The target is an Sm domain-containing protein from the Asgard group of archaea. Its site lay mostly on beta strands, where aromatic and aliphatic side chains sat among charged ones. All structures and outcomes described here were computed, and none was measured in an experiment.

Target sequence: MSMSSIPVNSLRKALNKQVIIRLKDNVRYKGKLVSFDQNMNVWLRESTEIIEDEEVASYGDIFVRGNNILFVQVNIEDYPA

Starting antibody Fv: VH: EVQLVESGGGLVQPGGSLRLSCAASEFTFSDYYMSWVRQAPGKGLEWVSVIAQEDYTNYADSVKGRFTISRDNSKNTLYLQMNSLRAEDTGVYYCARGNILTFDYWGQGTLVTVSS VL: DIQMTQSPSSLSASVGDRVTITCQASQDIFDWLNWYQQKPGKAPKLLIFDASSLQTGVPSRFSASGSGTDFTFTISSLQPEDIATYYCHQSNGKTSTFGQGTRLEIK

Computed backbone of the complex, before any changes:
């Protein structure tokens, strides 16, 4: 489970896999990682919002600005959120 | 039915400018990625630019610095400002709706001809 | 940038023939590949997404397979209305690349 920030190599290994993104305003999104860039912008497909360990809303394919991200959790299929 | 209607194409001299528009209807425009794809006469498809739901934009290298994509969600309209036009920019410009991976609906295109 | 190499560039076939078109990516793109049909004078139309998923309303004679770098598109029994140019396409939300296209004609 990621705590704050994550190295680029860990994100590259998470391509096409489920990740959880926590925003600085405590919103969390779960989705399949499609791409990211040097500003830590992230593209997720088939995304959902998570509240209190439940997926509560579907948002489809989203772009998330890196400056709003607190951290990214990878390898979540091994450790369900 | 999803509809995308491009306009603003025409004949322009090298170095000139044009602004293309794509009017969208029958879907929630603000929910989608929008792209421009062009096709030179007798040639294949070439991606030009994308705009995400928010203000993320990106461009093909061949048009960076000369073209600007934008959208006005209150008018359900996508734009392409084309500056410093060159002969190789000649072609049909398509507006495409999509998600991150796929272009699921296309307009009929508008012809841009850059010629002396 | 990812390069997409499509083969053949053109072909002629008879009605009823099985037609196969291939597409190769310069790097692993998982199953993030689409196929489009463009009939003469018309806009492209999505046929297949996620490498093998048929778009709604597309006839079952169209199919595709592949993952990673090598992808195949097949028309099981060519019909006269299938005269078109076919394109493979990859996208990741930042950039897109099309193959060069395959022009299909009926003998």
């Amino acid at each position: 489970m990621s705590m704050s920030s994550i190295p680029v190599n860990s994100l590259r290994k998470a391509l096409n896999k489920q990740v959880i993104i926590r925003l600085k305003d405590n919103v969390r999104y779960k989705g399949k990682l499609v791409s990211f860039d040097q500003n830590m912008n992230v593209w997720l497909r088939e995304s959902t919002e998570i509240i209190e360990d439940e997926e509560v809303a579907s948002y489809g394919d989203i772009f998330v600005r890196g400056n709003n991200i607190l951290f990214v959790q990878v390898n979540i299929e091994d450790y369900p959120a | 039915e999803v509809q995308l209607v491009e306009s603003g194409g025409g004949l322009v001299q090298p170095g000139g400018s044009l602004r293309l528009s794509c009017a969208a209807s029958e879907f929630t425009f603000s929910d989608y990625y929008m792209s421009w794809v062009r096709q030179a006469p007798g040639k294949g498809l070439e991606w030009v630019s994308v705009i995400a739901q928010e203000d993320y934009t990106n461009y093909a290298d061949s048009v960076k610095g000369r073209f600007t994509i934008s959208r006005d969600n209150s008018k359900n309209t996508l734009y392409l400002q084309m500056n410093s036009l060159r002969a190789e920019d000649t072609g049909v410009y398509y507006c495409a709706r999509g998600n991150i991976l796929t272009f699921d609906y296309w307009g009929q295109g508008t012809l841009v001809t850059v010629s002396s | 940038d990812i390069q997409m190499t499509q083969s053949p560039s053109s072909l002629s076939a008879s009605v009823g023939d099985r037609v196969t078109i291939t597409c190769q990516a310069s790097q692993d793109i998982f199953d993030w590949l689409n196929w489009y049909q463009q009939k003469p004078g018309k806009a492209p139309k999505l046929l297949i997404f996620d490498a093998s998923s048929l778009q709604t309303g597309v006839p079952s004679r169209f199919s595709a397979s592949g993952s990673g770098t090598d992808f195949t598109f097949t028309i099981s029994s060519l019909q006269p209305e299938d005269i078109a140019t076919y394109y493979c396409h990859q996208s990741n939300g930042k950039t897109s690349t099309f193959g060069q296209g395959t022009r299909l004609e009926i003998k």

Residues are numbered sequentially along each chain, without an antibody numbering scheme. In the starting design, which served as the first lead, heavy-chain Y33, Y56 and I100 and light-chain K94 gathered around target W43. Heavy-chain I100 also touched target V34, L44 and D61, while salt bridges engaged target R45 and R65. Each step tested one mutation against the current lead.

The first step, light-chain G93D, was predicted to impair binding severely. This CDR-L3 glycine had made a backbone hydrogen bond to target W43, and with aspartate the antibody could not be placed reliably. A charged side chain may have crowded that close approach or disfavored a backbone shape that glycine allows.

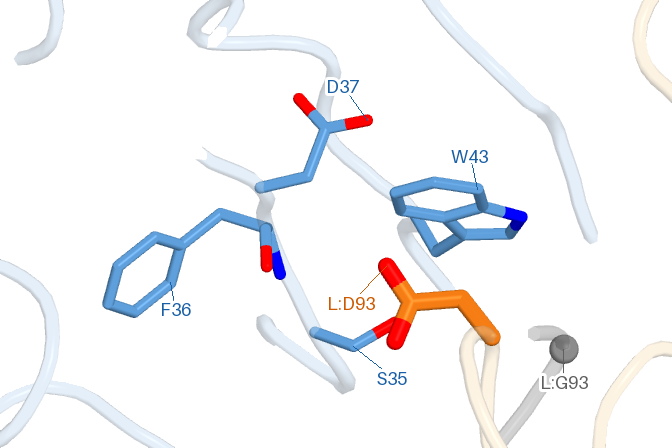
Light-chain G93D overlaid on the lead's pose, with the old residue gray, the new one orange, and target S35, F36, D37 and W43 blue. Dashes in these pictures mark polar contacts in a single prediction; only those that persist from model to model count as bonds in the text.

Heavy-chain L101W was expected to hurt badly. The CDR-H3 leucine had rested against target R45, and the variant had no convincing binding mode. The much larger indole ring probably did not fit the same space.

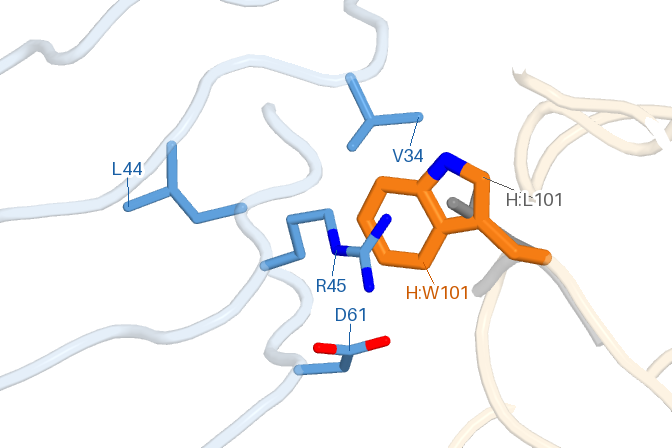
Heavy-chain L101W overlaid on the lead's pose, with target V34, L44, R45 and D61.

With heavy-chain A52L, predicted binding fell sharply. Alanine in CDR-H2 had only grazed target F63, yet leucine left the complex unresolved. A light contact need not mean there is room for a branched side chain.

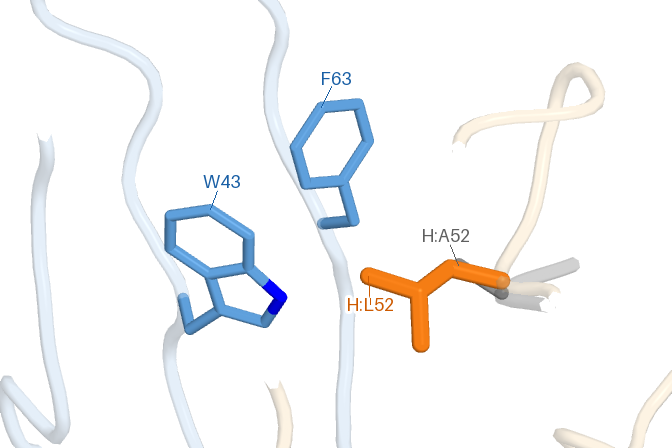
Heavy-chain A52L on the lead's pose, beside target W43 and F63.

Heavy-chain N58I left predicted binding about the same. Asparagine had made no lasting contact, whereas isoleucine reached target W43. Heavy-chain Y56 gained a hydrogen bond to target N41 and light-chain K94 met target S35, but the salt bridge from heavy-chain D55 to target R65 disappeared. Gains and loss may have cancelled, and the mutation was not kept.

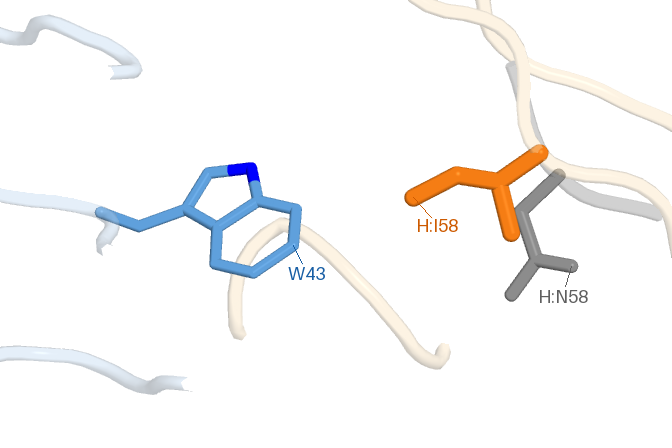
Heavy-chain N58I beside target W43.

Light-chain W32E was predicted to impair binding greatly. The CDR-L1 tryptophan had covered target N16 and V34 and hydrogen-bonded to N16. Glutamate offers neither a broad ring nor a side-chain donor, which may explain why no dependable pose emerged.

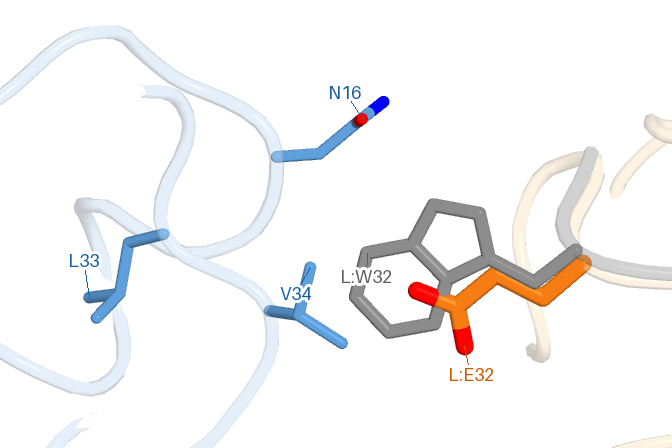
Light-chain W32E on the lead's pose, with target N16, L33 and V34.

Light-chain N92K was also expected to hurt considerably. Asparagine had lain against target S35 and bonded to it through the backbone. The variant's placement was uncertain, perhaps because a long, charged lysine disturbed this close-fitting part of CDR-L3.

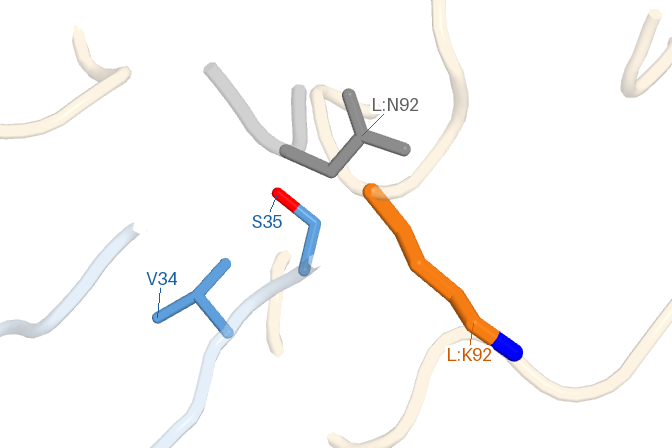
Light-chain N92K overlaid on the lead's pose, near target V34 and S35.

Light-chain W32Y brought a large predicted loss of binding. Although tyrosine is aromatic, it yielded no trustworthy pose. The fit against target N16 and V34 seemed to depend on tryptophan's particular size, shape or indole NH.

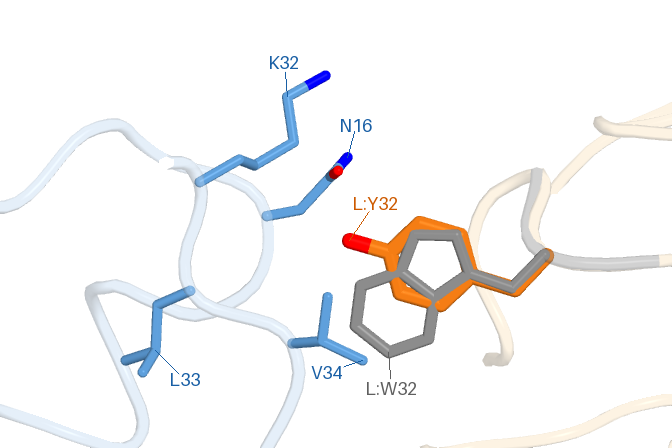
Light-chain W32Y on the lead's pose, with target N16, K32, L33 and V34.

Heavy-chain D55F was predicted to impair binding heavily. Aspartate had paired with target R65, and phenylalanine cannot form that salt bridge. No clear pose remained, possibly reflecting both the missing charge and the added bulk.

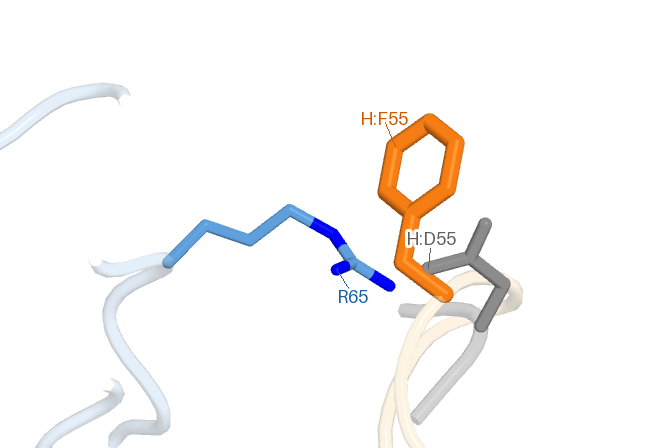
Heavy-chain D55F on the lead's pose, beside target R65.

Heavy-chain E54R was predicted to improve binding, and it entered the current lead. Neither glutamate nor arginine held a steady contact with the target from this CDR-H2 position, so the contacts did not explain the gain.

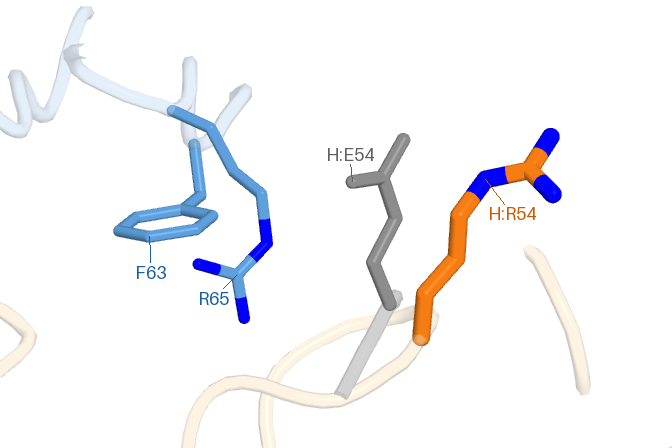
Heavy-chain E54R with target F63 and R65.

On that background, light-chain W32D was expected to hurt severely. Tryptophan had still packed against target N16 and V34, and the aspartate variant could not be positioned with confidence. As with glutamate and tyrosine, loss of the indole was the likely cause.

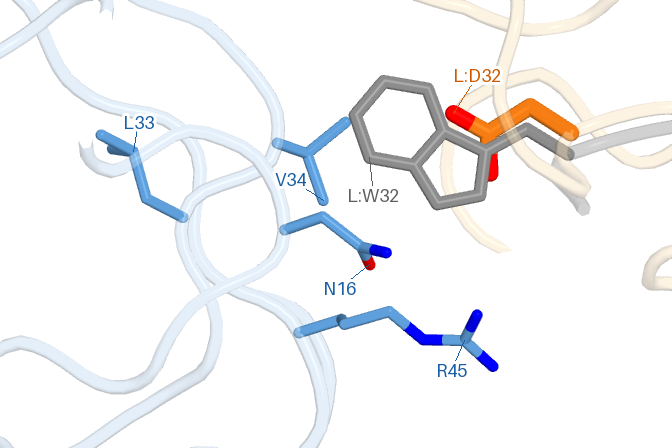
Light-chain W32D on the lead's pose, with target N16, L33, V34 and R45.

Light-chain K94T was predicted to impair binding. Threonine preserved the packing against target W43 but lost lysine's hydrogen bond to the backbone of target F36. It was presumably too short to do both jobs.

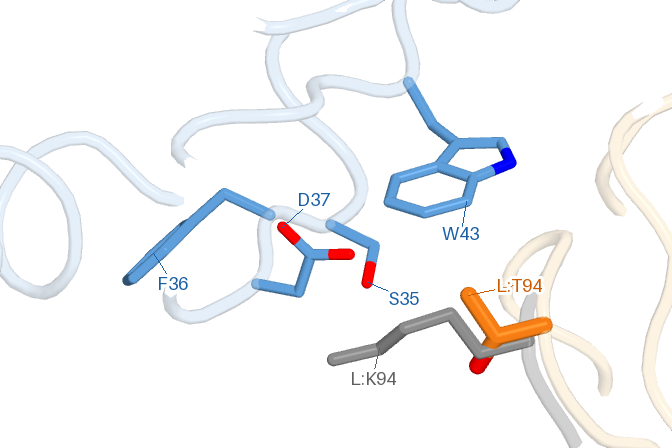
Light-chain K94T with target S35, F36, D37 and W43.

Heavy-chain A52G was expected to hurt as well. Removing the methyl group ended the faint contact with target F63, and heavy-chain I100 lost its packing against target L44. Glycine may have loosened CDR-H2 enough to shift the wider interface.

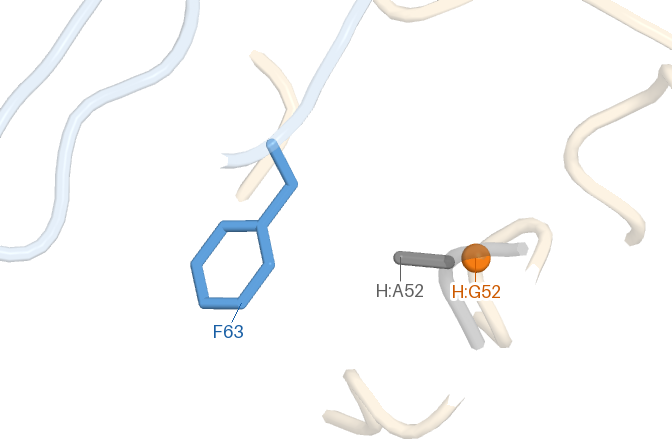
Heavy-chain A52G beside target F63.

Heavy-chain Y33F was expected to help, and it joined E54R in the current lead. The CDR-H1 tyrosine had packed only against target W43, while phenylalanine also reached I62 and F63. Heavy-chain A52 now sat against target F63, and light-chain K94 against target S35. Dropping the hydroxyl probably let the ring settle further into this hydrophobic patch.

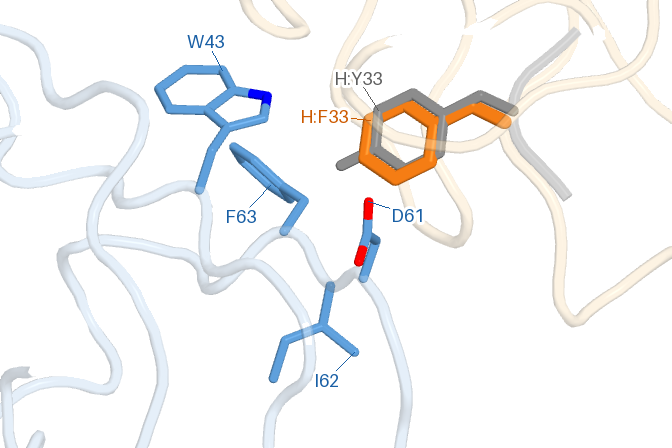
Heavy-chain Y33F with target W43, D61, I62 and F63.

Heavy-chain A52D was predicted to impair binding sharply. Aspartate still touched target F63, but heavy-chain F33 lost target I62 and F63, and heavy-chain D55 lost its bridge to target R65. A carboxylate likely suited this nonpolar spot poorly. Together with leucine and glycine, it suggested a position sized for a methyl group.

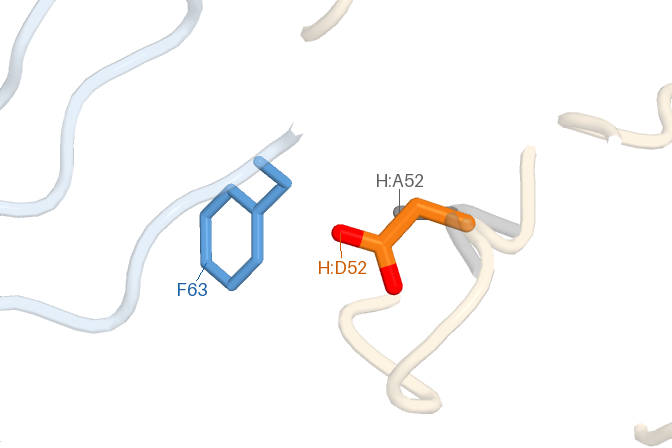
Heavy-chain A52D beside target F63.

For heavy-chain Y56I, the expected harm to binding was large. Tyrosine had spanned target W43 and F63, and isoleucine gave no reliable complex. A shorter, branched side chain probably could not replace a flat ring against those aromatics.

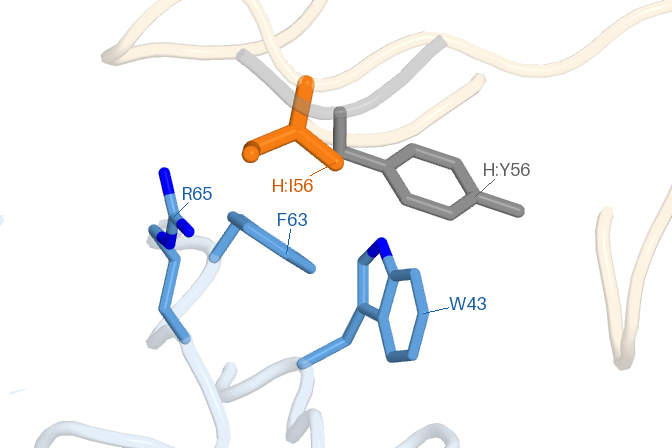
Heavy-chain Y56I on the lead's pose, with target W43, F63 and R65.

Heavy-chain D55E made little difference to predicted binding and was not carried forward. Glutamate kept the salt bridge to target R65, suggesting that charge mattered more than length. Elsewhere, light-chain D50 came close to the similarly charged target E46, with no clear net cost.

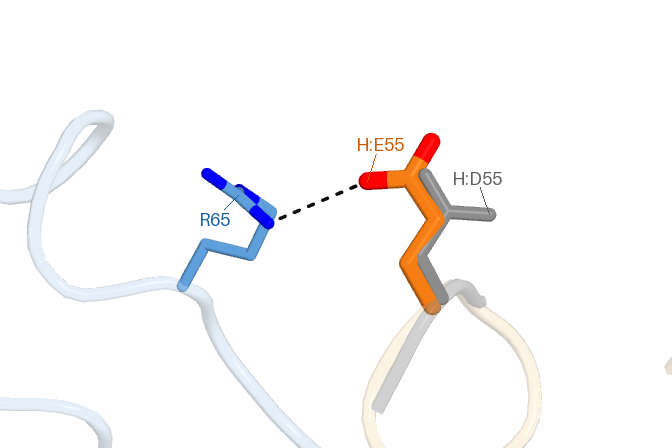
Heavy-chain D55E beside target R65.

Light-chain G93S was expected to hurt greatly. Serine merely brushed target W43, where glycine had made a backbone hydrogen bond. The backbone bonds from light-chain N92 to target S35 and from heavy-chain I100 to target D61 also vanished. Alongside the aspartate result, this implied that even a small side chain upset the fit.

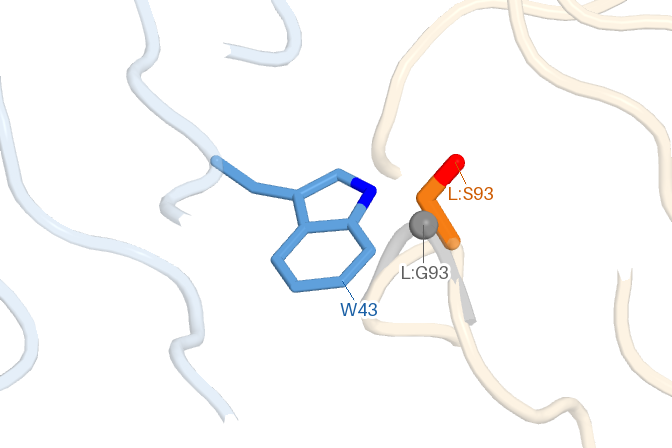
Light-chain G93S beside target W43.

Heavy-chain F33P was predicted to impair binding drastically. Proline kept none of the ring's contacts with target W43, I62 and F63. Hydrogen bonds from heavy-chain Q53 and I100 to target D61 were lost, as was that from light-chain G93 to target W43. New packing of light-chain N92 on target S35 and light-chain K94 on target F36 evidently did not compensate.

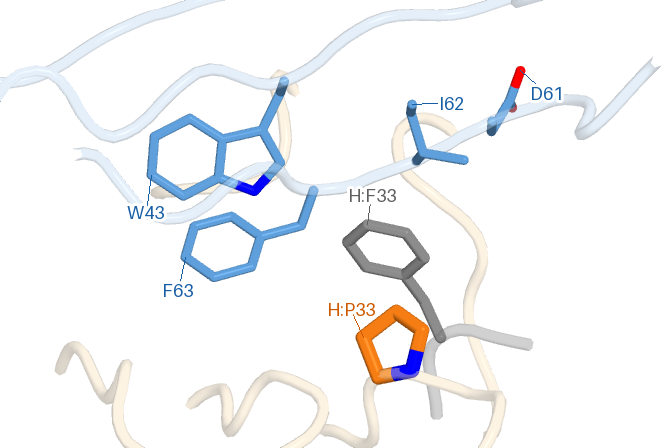
Heavy-chain F33P with target W43, D61, I62 and F63.

The best design overall carried heavy-chain E54R+Y33F. It was predicted to bind far better than the start, although confidence in its modelled interface was only moderate.

Final antibody Fv: VH: EVQLVESGGGLVQPGGSLRLSCAASEFTFSDYFMSWVRQAPGKGLEWVSVIAQRDYTNYADSVKGRFTISRDNSKNTLYLQMNSLRAEDTGVYYCARGNILTFDYWGQGTLVTVSS VL: DIQMTQSPSSLSASVGDRVTITCQASQDIFDWLNWYQQKPGKAPKLLIFDASSLQTGVPSRFSASGSGTDFTFTISSLQPEDIATYYCHQSNGKTSTFGQGTRLEIK

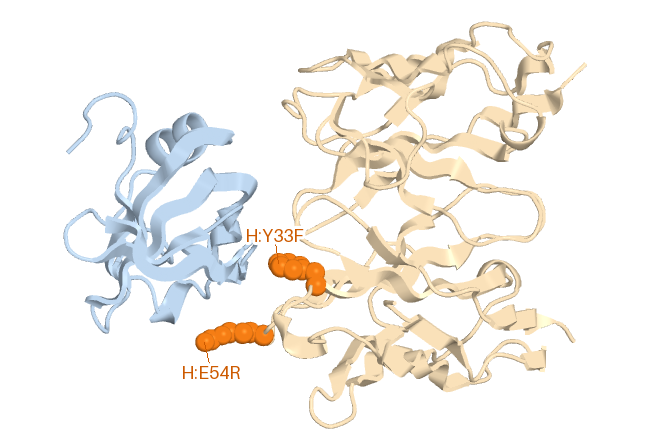
The whole final complex, with the target pale blue, the antibody pale orange, and the side chains of heavy-chain E54R+Y33F as orange spheres.

For this target, the predictions favored aromatic rings against the patch formed by W43, I62 and F63: phenylalanine at heavy-chain 33 and tyrosine at heavy-chain 56, with a small alanine at heavy-chain 52. They also favored tryptophan at light-chain 32 over target N16 and V34, and either acidic residue at heavy-chain 55 opposite target R65. Arginine was preferred to glutamate at heavy-chain 54, for reasons the contacts did not reveal. Light-chain N92, G93 and K94 supplied hydrogen bonds to target S35, W43 and F36, respectively, and each fared better than its replacements. Heavy-chain I100 and the salt bridge from light-chain D50 to target R45 also formed part of the modelled interface, though neither position was varied.

The predictions argued against extra bulk at heavy-chain 52 or 101, an acid or glycine at heavy-chain 52, a side chain at light-chain 93, and the removal of contacting rings. Even aromatic swaps depended on their setting: phenylalanine for tyrosine was expected to help at heavy-chain 33, while tyrosine for tryptophan was expected to hurt badly at light-chain 32.